# Reading a Minibinder Interface on IF-1, One Replacement at a Time

The target is translation initiation factor IF-1 from Pseudomonadota, possibly one domain of it.

Target sequence: MAKEEMLEFEGVVDEVLPDARCRVKLDNGHMVIAYTSGRMKKNRIRILAGDKVTVEMTPYDLDKGRINFRHKDTRAPTPGSGQRRPPQRRFR

Starting minibinder sequence: SNRMKEMLLRLIKKLAAQYGNPEAYEIFRREIERIDFSRMSRKEAAQEYVNRYVLAREALEALANQ

Backbone model:
């Protein structure tokens, strides 16, 4: 399969399934079953429900895809939790 | 481009036959022929491609369930 014939979509993982598969809701609302790439498996990248991912699909089978990238956690930082300063000791 | 349109039409023709309603293909073909994929970005074209597939499948499923 020529690389130029692959479609790429962004989506959100709806559910993690057995055997390294995920149900992903693409940004256009289409639901696909996608497996993680071998590179992600080797690097032990964990995919969880709610993660934003990039899915590759062939134009010839739009019901299946391959996750090739997990985007950074887009959850808003909790105020005061994402910053760490040196601990300040208090007497007990 | 013309390649994306050709691939989409082929895919939808196969889908209509799979649902036992090959005559429905002409309806989808007429709608898809109006689409100019070459005037879209790659991302927009991919989204339209999948959207048309999903619309056709949903319509075929609805017809099959009557």
């Amino acid at each position: 399969m020529a690389k130029e014939e692959m479609l790429e979509f962004e989506g959100v993982v709806d559910e993690v399934l057995p055997d390294a598969r995920c149900r992903v809701k693409l940004d256009n609302g289409h639901m696909v079953i996608a497996y993680t790439s071998g590179r992600m498996k080797k690097n032990r990248i964990r995919i969880l429900a709610g993660d934003k991912v990039t899915v590759e699909m062939t134009p010839y089978d739009l019901d299946k895809g391959r996750i090739n990238f997990r985007h950074k956690d887009t959850r808003a930082p909790t105020p005061g939790s994402g910053q760490r300063r040196p601990p300040q000791r208090r007497f007990r | 481009s013309n390649r994306m349109k050709e691939m989409l039409l082929r895919l939808i023709k196969k889908l209509a036959a799979q649902y036992g309603n090959p005559e429905a293909y002409e309806i989808f073909r007429r709608e898809i022929e109006r689409i100019d994929f070459s005037r879209m970005s790659r991302k927009e074209a991919a989204q339209e491609y999948v959207n048309r597939y999903v619309l056709a499948r949903e319509a075929l499923e609805a017809l099959a369930n009557q």

Every structure and every change in binding described here is computed, not measured.

## N2E/L9I/N21L

This design makes three replacements in the starting binder, N2E and L9I on helix 1 and N21L in a loop, and predicted binding is essentially unchanged. None of the three residues steadily touches the target before or after, which fits the flat result. Elsewhere, the binder's Asn51 loses its hydrogen bond to the target's Asn28, while Leu11 and Tyr53 gain contacts with target Tyr60 and Asp63. The starting design remains the incumbent.

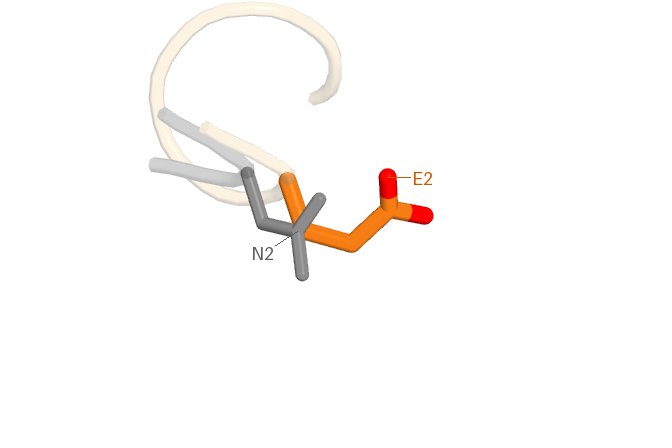
N2E, with the old side chain in gray and the new one in orange; no target residue (blue) is close enough to be drawn. Throughout, dashed lines are the polar contacts of just the one model drawn; the discussion ignores those that don't recur across predictions.

## Y49T

Y49T, on helix 3, is disfavored by the calculation: predicted binding is reduced. In the incumbent, binder Tyr49 lies against target Leu7, Pro59 and Leu62, and its side chain hydrogen-bonds to the backbone of Pro59. The model does not settle on a reliable placement for the variant, so threonine's contacts cannot be read. A likely reason is that threonine is too small, and lacks the aromatic ring, to cover the same surface. The incumbent stays.

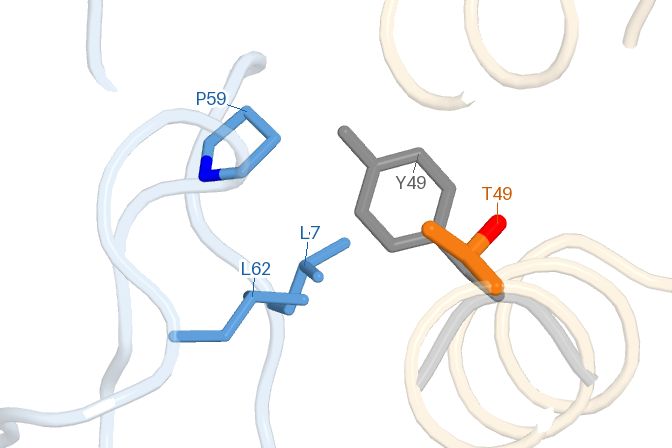
Y49T, laid onto the earlier design's pose, with target residues Leu7, Pro59 and Leu62.

## V54A

With V54A, on helix 3, the modelled interface improves, and this design becomes the incumbent. Binder residue 54 sits against target His30 both before and after, so the smaller side chain keeps its one contact. Around it, Leu11 now reaches target Tyr60 and Tyr53 touches Asp63, while Ala46 loses Phe9. Those two gains also appear in the N2E/L9I/N21L design without any benefit, so the contacts do not really explain this result.

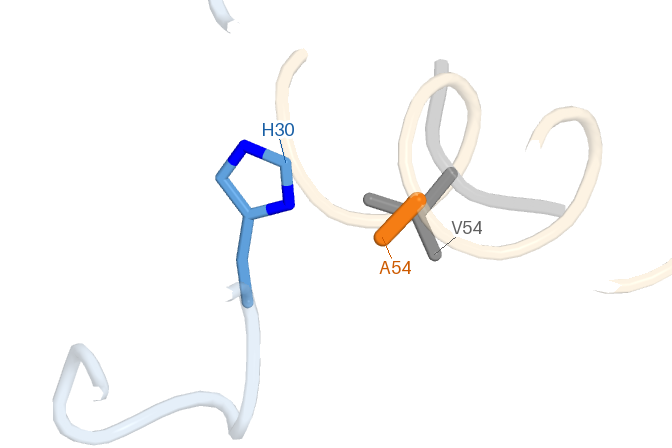
V54A, with target residue His30.

## L11F/R57N

Combining L11F on helix 1 with R57N on helix 3 makes predicted binding much weaker. In the incumbent, binder Leu11 packs against target Tyr60 and Leu62, and Arg57 forms a salt bridge with Asp63. No dependable pose emerges for the variant. Asparagine has no charge with which to keep that salt bridge, and phenylalanine is bulkier than leucine; either could plausibly hurt, and this pair cannot separate them. The incumbent is kept.

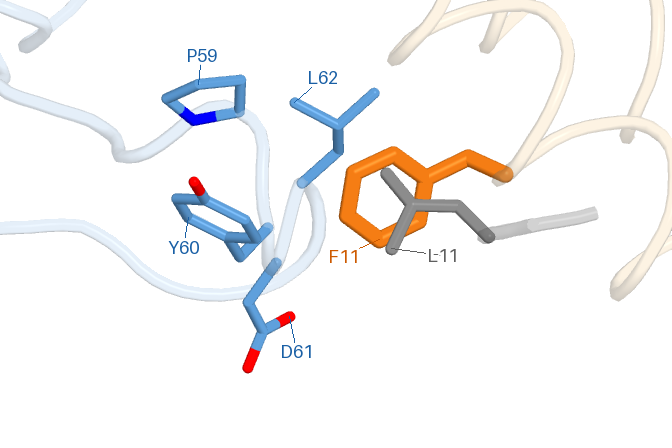
L11F, with target residues Pro59, Tyr60, Asp61 and Leu62.

## K13R/E26R/Q47W

K13R on helix 1, E26R on helix 2 and Q47W on helix 3 together are expected to enhance affinity, and the design becomes the new incumbent. Binder residues 13 and 26 have no steady target contact in either version. Residue 47 changes most: glutamine only grazes target Phe9 and Asn28, whereas tryptophan lies across Phe9, Leu26, Asp27 and Asn28. That broad aromatic surface probably contributes, though the three replacements are never tested apart. Ala46 also regains Phe9, and Val50 loses Leu62.

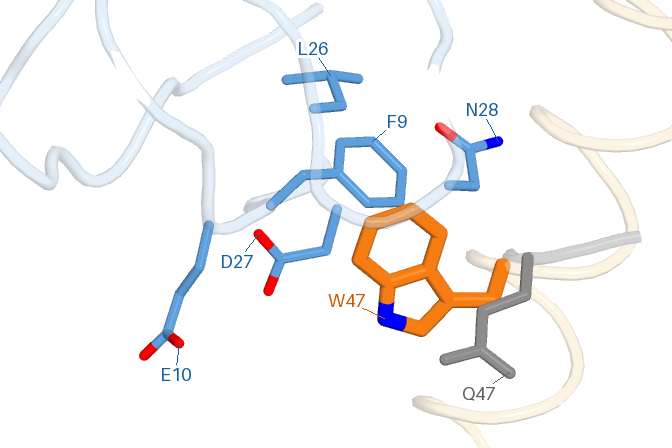
Q47W, with target residues Phe9, Glu10, Leu26, Asp27 and Asn28.

## R3F/L11K/W47Q

This design joins R3F and L11K on helix 1 to W47Q on helix 3, and the modelled interface deteriorates severely. Three established contacts are at stake: binder Arg3's salt bridge with target Glu5, Leu11's packing on Tyr60 and Leu62, and Trp47's broad contact around Phe9. The variant's pose is too uncertain to show what replaces them. Placing lysine's charge where leucine met a largely nonpolar surface is a plausible problem, but the blame cannot be divided. The incumbent is unchanged.

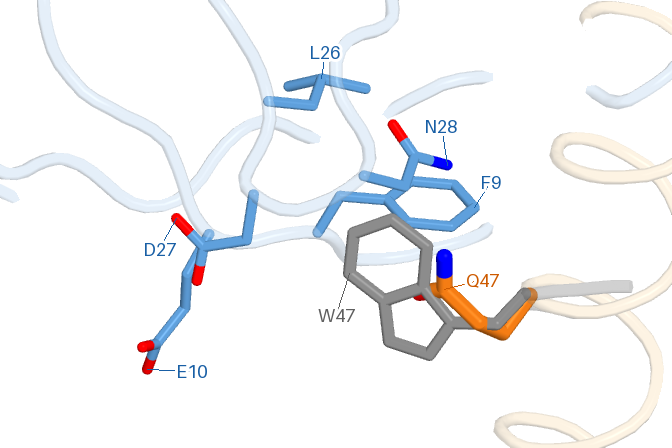
W47Q, with target residues Phe9, Glu10, Leu26, Asp27 and Asn28.

## M7L/A46G/Y49R

M7L on helix 1, with A46G and Y49R on helix 3, gives weaker predicted binding. Leucine at binder position 7 keeps methionine's contacts with target Pro59 and Tyr60. Glycine at 46 has only slight contact with Leu7 and Phe9. Arginine at 49 just grazes Leu7 and Leu62, losing Tyr49's contact with Pro59 and the hydrogen bond to its backbone. New contacts from Met4 to Pro59 and from Arg42 to Glu4 do not rescue the design. The loss of tyrosine's aromatic surface is a likely factor, though not an isolated one. The incumbent stays.

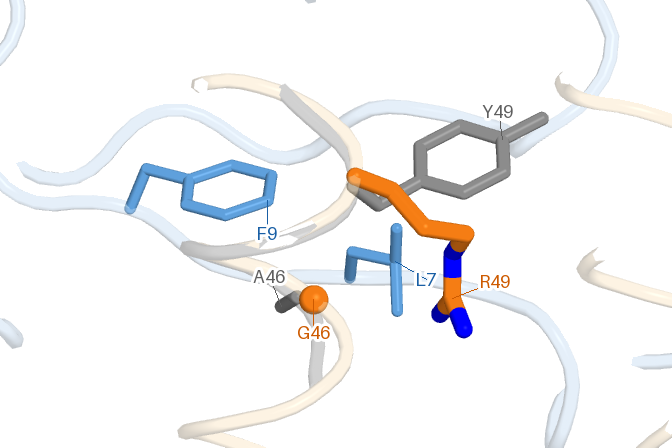
Y49R and A46G, with the old binder laid onto the new pose and target residues Leu7 and Phe9.

## R42L/A46G/R57K

For R42L, A46G and R57K, all on helix 3, predicted binding is about the same, and the incumbent stays. Binder residue 42 has no steady target contact as arginine or as leucine. Glycine at 46 weakens the contact with target Phe9. Lysine at 57 keeps the salt bridge with Asp63, as its positive charge would suggest. Opposing small effects could be hidden in a combined result like this one.

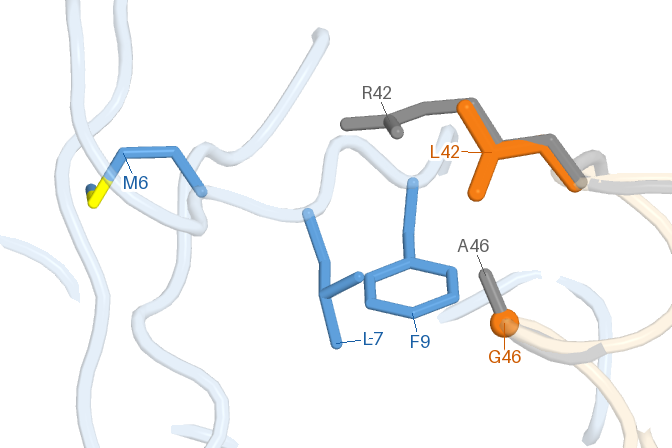
A46G and R42L, with target residues Met6, Leu7 and Phe9.

## L11H

L11H, a lone replacement on helix 1, leaves predicted binding far weaker. Yet histidine still packs on target Tyr60 and Leu62, and its side chain even adds a hydrogen bond to the backbone of Pro59. The contact list alone would not foretell this. One inference is that a polar ring pays a cost for being buried where leucine's nonpolar side chain does not. The incumbent holds.

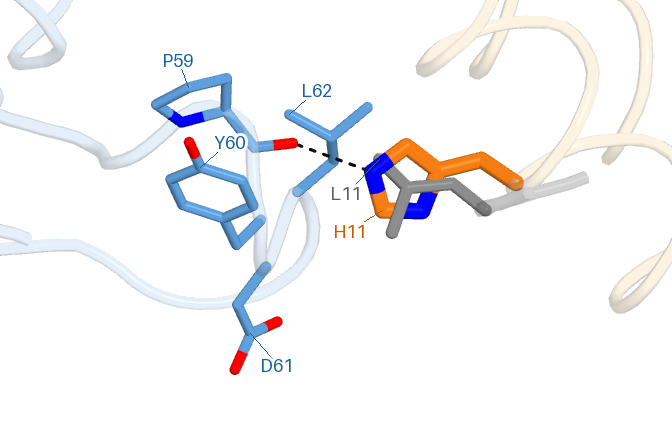
L11H, with target residues Pro59, Tyr60, Asp61 and Leu62.

## R3K/W47E/N51Q

R3K on helix 1, combined with W47E and N51Q on helix 3, is expected to reduce affinity. Binder Lys3 loses the salt bridge to target Glu5 and only brushes Met1. Glu47 keeps Phe9 but gives up Leu26, Asp27 and Asn28. Gln51 loses Asn51's hydrogen bond to Asn28, and Ala46 loses Phe9. Glutamate also brings negative charge near target Asp27, a plausible penalty, but three altered positions share the result. The incumbent is retained.

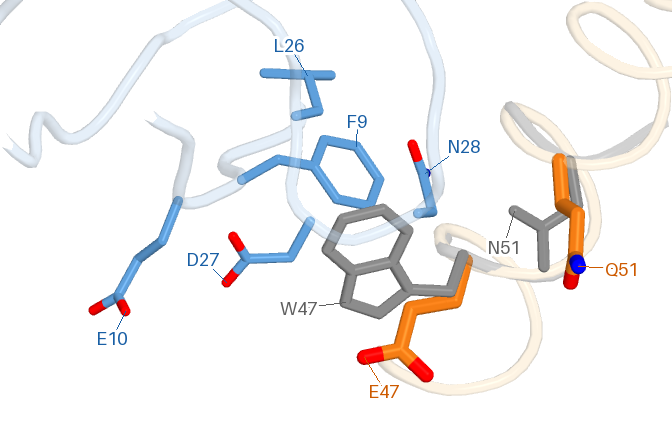
W47E and N51Q, with target residues Phe9, Glu10, Leu26, Asp27 and Asn28.

## V50L/R57Q

V50L and R57Q, both on helix 3, are favored by the calculation, and this design becomes the incumbent. Binder Leu50 keeps valine's contacts with target Phe9 and His30 and adds Leu62. Gln57 exchanges the salt bridge with Asp63 for a hydrogen bond. Asn51 no longer packs on Asn28. Leucine's larger nonpolar side chain may account for the gain, but the pair is not separated.

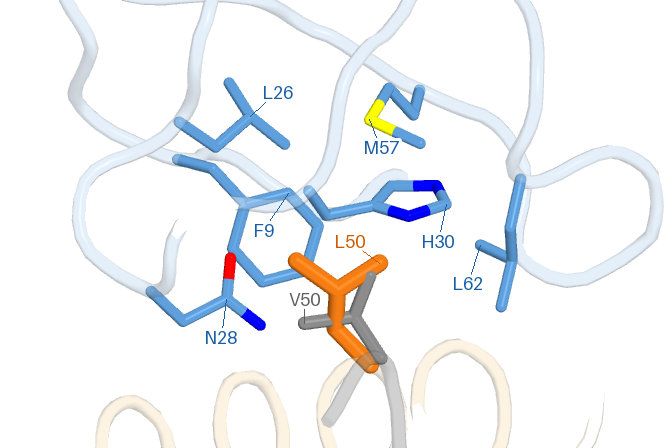
V50L, with target residues Phe9, Leu26, Asn28, His30, Met57 and Leu62.

## I35V/E58R

I35V, in a loop, and E58R, on helix 3, leave predicted binding roughly where it was. Neither binder position steadily touches the target before or after. Arg42 gains a hydrogen bond to the backbone of target Glu4, with no evident benefit. The incumbent remains.

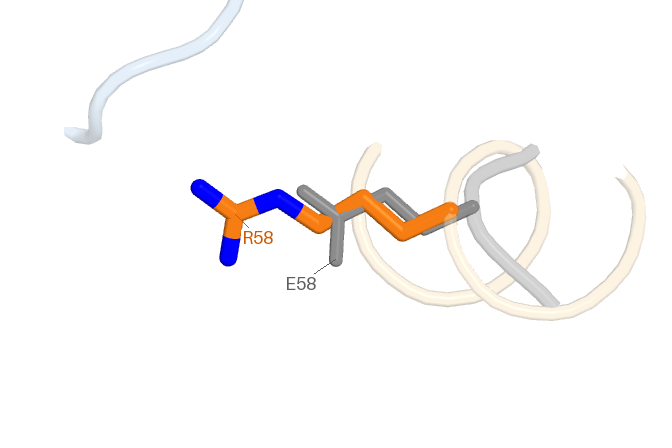
E58R, with no target residue close enough to be drawn.

## L50H

L50H, alone on helix 3, is strongly disfavored by the calculation. Histidine retains leucine's contacts with target Phe9, His30 and Leu62, reaches Leu26, and hydrogen-bonds to Asn28 and to the backbone of Leu62. Binder Gln57 gains a hydrogen bond to His30, while Arg3 loses one to Tyr60. As with L11H, more listed contacts accompany a much poorer prediction; the cost of burying a polar ring is again a possible reason. The incumbent stays.

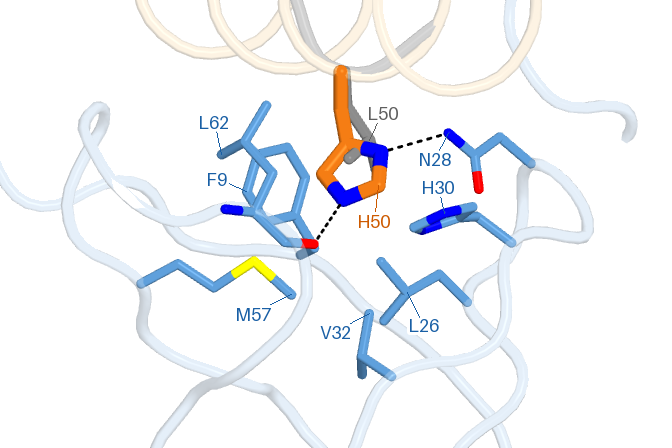
L50H, with the old binder laid onto the new pose and target residues Phe9, Leu26, Asn28, His30, Val32, Met57 and Leu62.

## L11M/Y53L

L11M on helix 1 and Y53L on helix 3 together make predicted binding far weaker, and the binder shifts in its modelled pose. Met11 keeps target Tyr60 but loses Leu62. Leu53 keeps Leu62 but loses His30 and Asp63, including the hydrogen bond to Asp63, which leucine's nonpolar side chain cannot make. Contacts from binder Arg3, Ala54 and Gln57 disappear too. The shift makes it harder still to assign the loss to either replacement. The incumbent is kept.

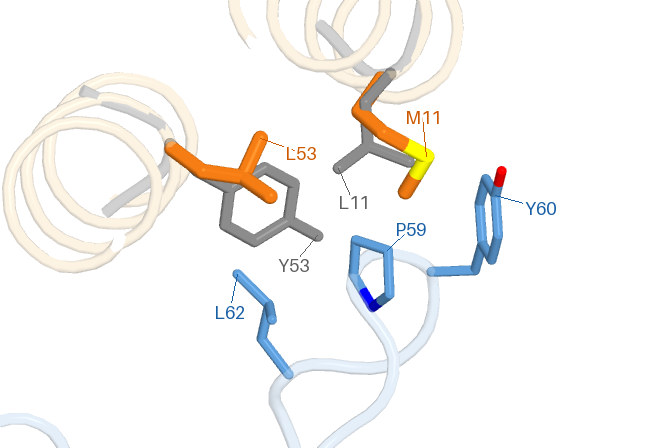
Y53L and L11M, with the old binder laid onto the new pose and target residues Pro59, Tyr60 and Leu62.

## A46M

A46M, alone on helix 3, gives reduced predicted binding. Methionine keeps alanine's contact with target Phe9 and adds Leu7, so no lost contact explains the result. Its extra bulk may fit poorly in this part of the interface. The incumbent stays.

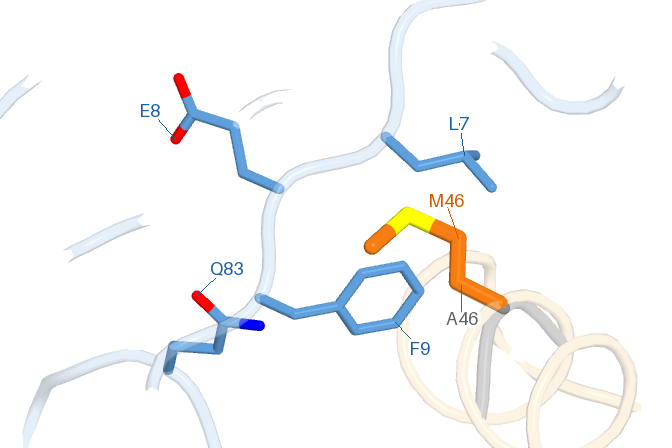
A46M, with the old binder laid onto the new pose and target residues Leu7, Glu8, Phe9 and Gln83.

## L50F

With L50F, alone on helix 3, the modelled interface deteriorates sharply. Phenylalanine keeps target Phe9 and His30 and adds Leu26, Val32 and Met57, but loses Leu62. Nearby, binder Tyr53 no longer packs on His30 or Asp63, and Gln57 loses its hydrogen bond to Asp63. The larger ring probably disturbs these neighbors. The incumbent remains.

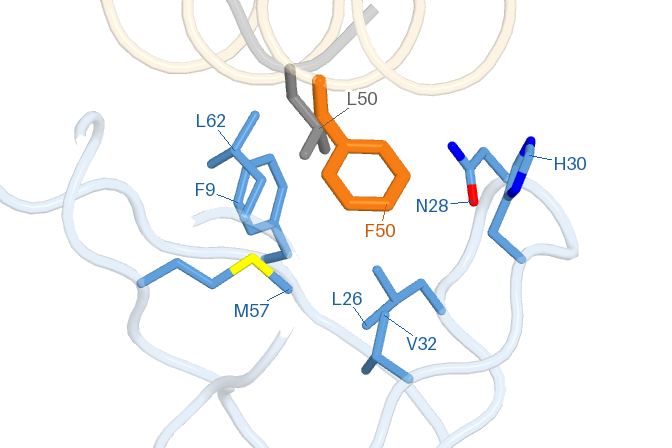
L50F, with target residues Phe9, Leu26, Asn28, His30, Val32, Met57 and Leu62.

## L50F/N51R/Y53V

L50F, N51R and Y53V, all on helix 3, again leave predicted binding far weaker. The incumbent's Asn51 and Tyr53 hydrogen-bond to target Asn28 and Asp63, and Leu50 packs on Phe9, His30 and Leu62. The variant has no trustworthy pose, so the fate of these contacts is unknown. L50F alone already carries a large predicted loss; what the other two add cannot be told. The incumbent is unchanged.

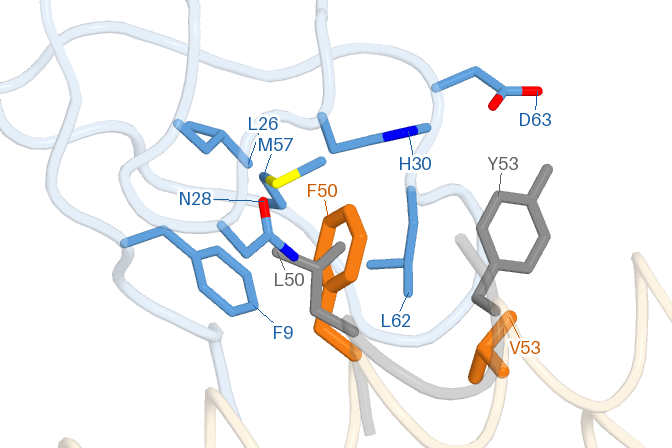
L50F and Y53V, with target residues Phe9, Leu26, Asn28, His30, Met57, Leu62 and Asp63.

## The overall best design

The best design is the V50L/R57Q incumbent, which also carries V54A and K13R/E26R/Q47W. Its predicted binding is far stronger than the starting design's.

Final minibinder sequence: SNRMKEMLLRLIRKLAAQYGNPEAYRIFRREIERIDFSRMSRKEAAWEYLNRYALAQEALEALANQ

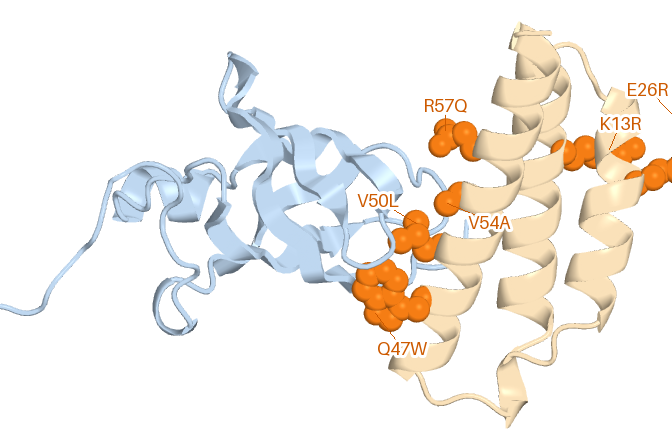
The whole final complex, with the target in pale blue, the binder in pale orange and the side chains that differ from the start as orange spheres.

## What this target wants from a binder

The predictions favor a mostly nonpolar face on binder helices 1 and 3, with polar contacts beside it. Leucine at position 11, against target Tyr60 and Leu62, is the least replaceable: histidine alone is very costly, and designs carrying phenylalanine, lysine or methionine there also fare far worse, though alongside other changes. Position 50 favors leucine, against Phe9, His30 and Leu62; histidine and phenylalanine each fail badly alone.

Tyrosine suits position 49, where it covers Leu7, Pro59 and Leu62. Tryptophan at 47 appears useful beside Phe9 and Leu26, but it is only ever tested in combination. Small side chains are preferred at two places: alanine beats valine at 54 and methionine at 46, while glycine at 46 is tolerated in one combination.

For polar contacts, Tyr53 and residue 57 both engage Asp63. At 57, lysine and glutamine each appear in designs that hold up, so a positive charge does not seem essential. Asn51 can bond to Asn28, but its separate value is unsettled.

What to avoid is polarity or excess bulk in the nonpolar core, and counting contacts as if they were affinity: L11H, L50H and A46M all keep or add contacts, yet are predicted to bind less well.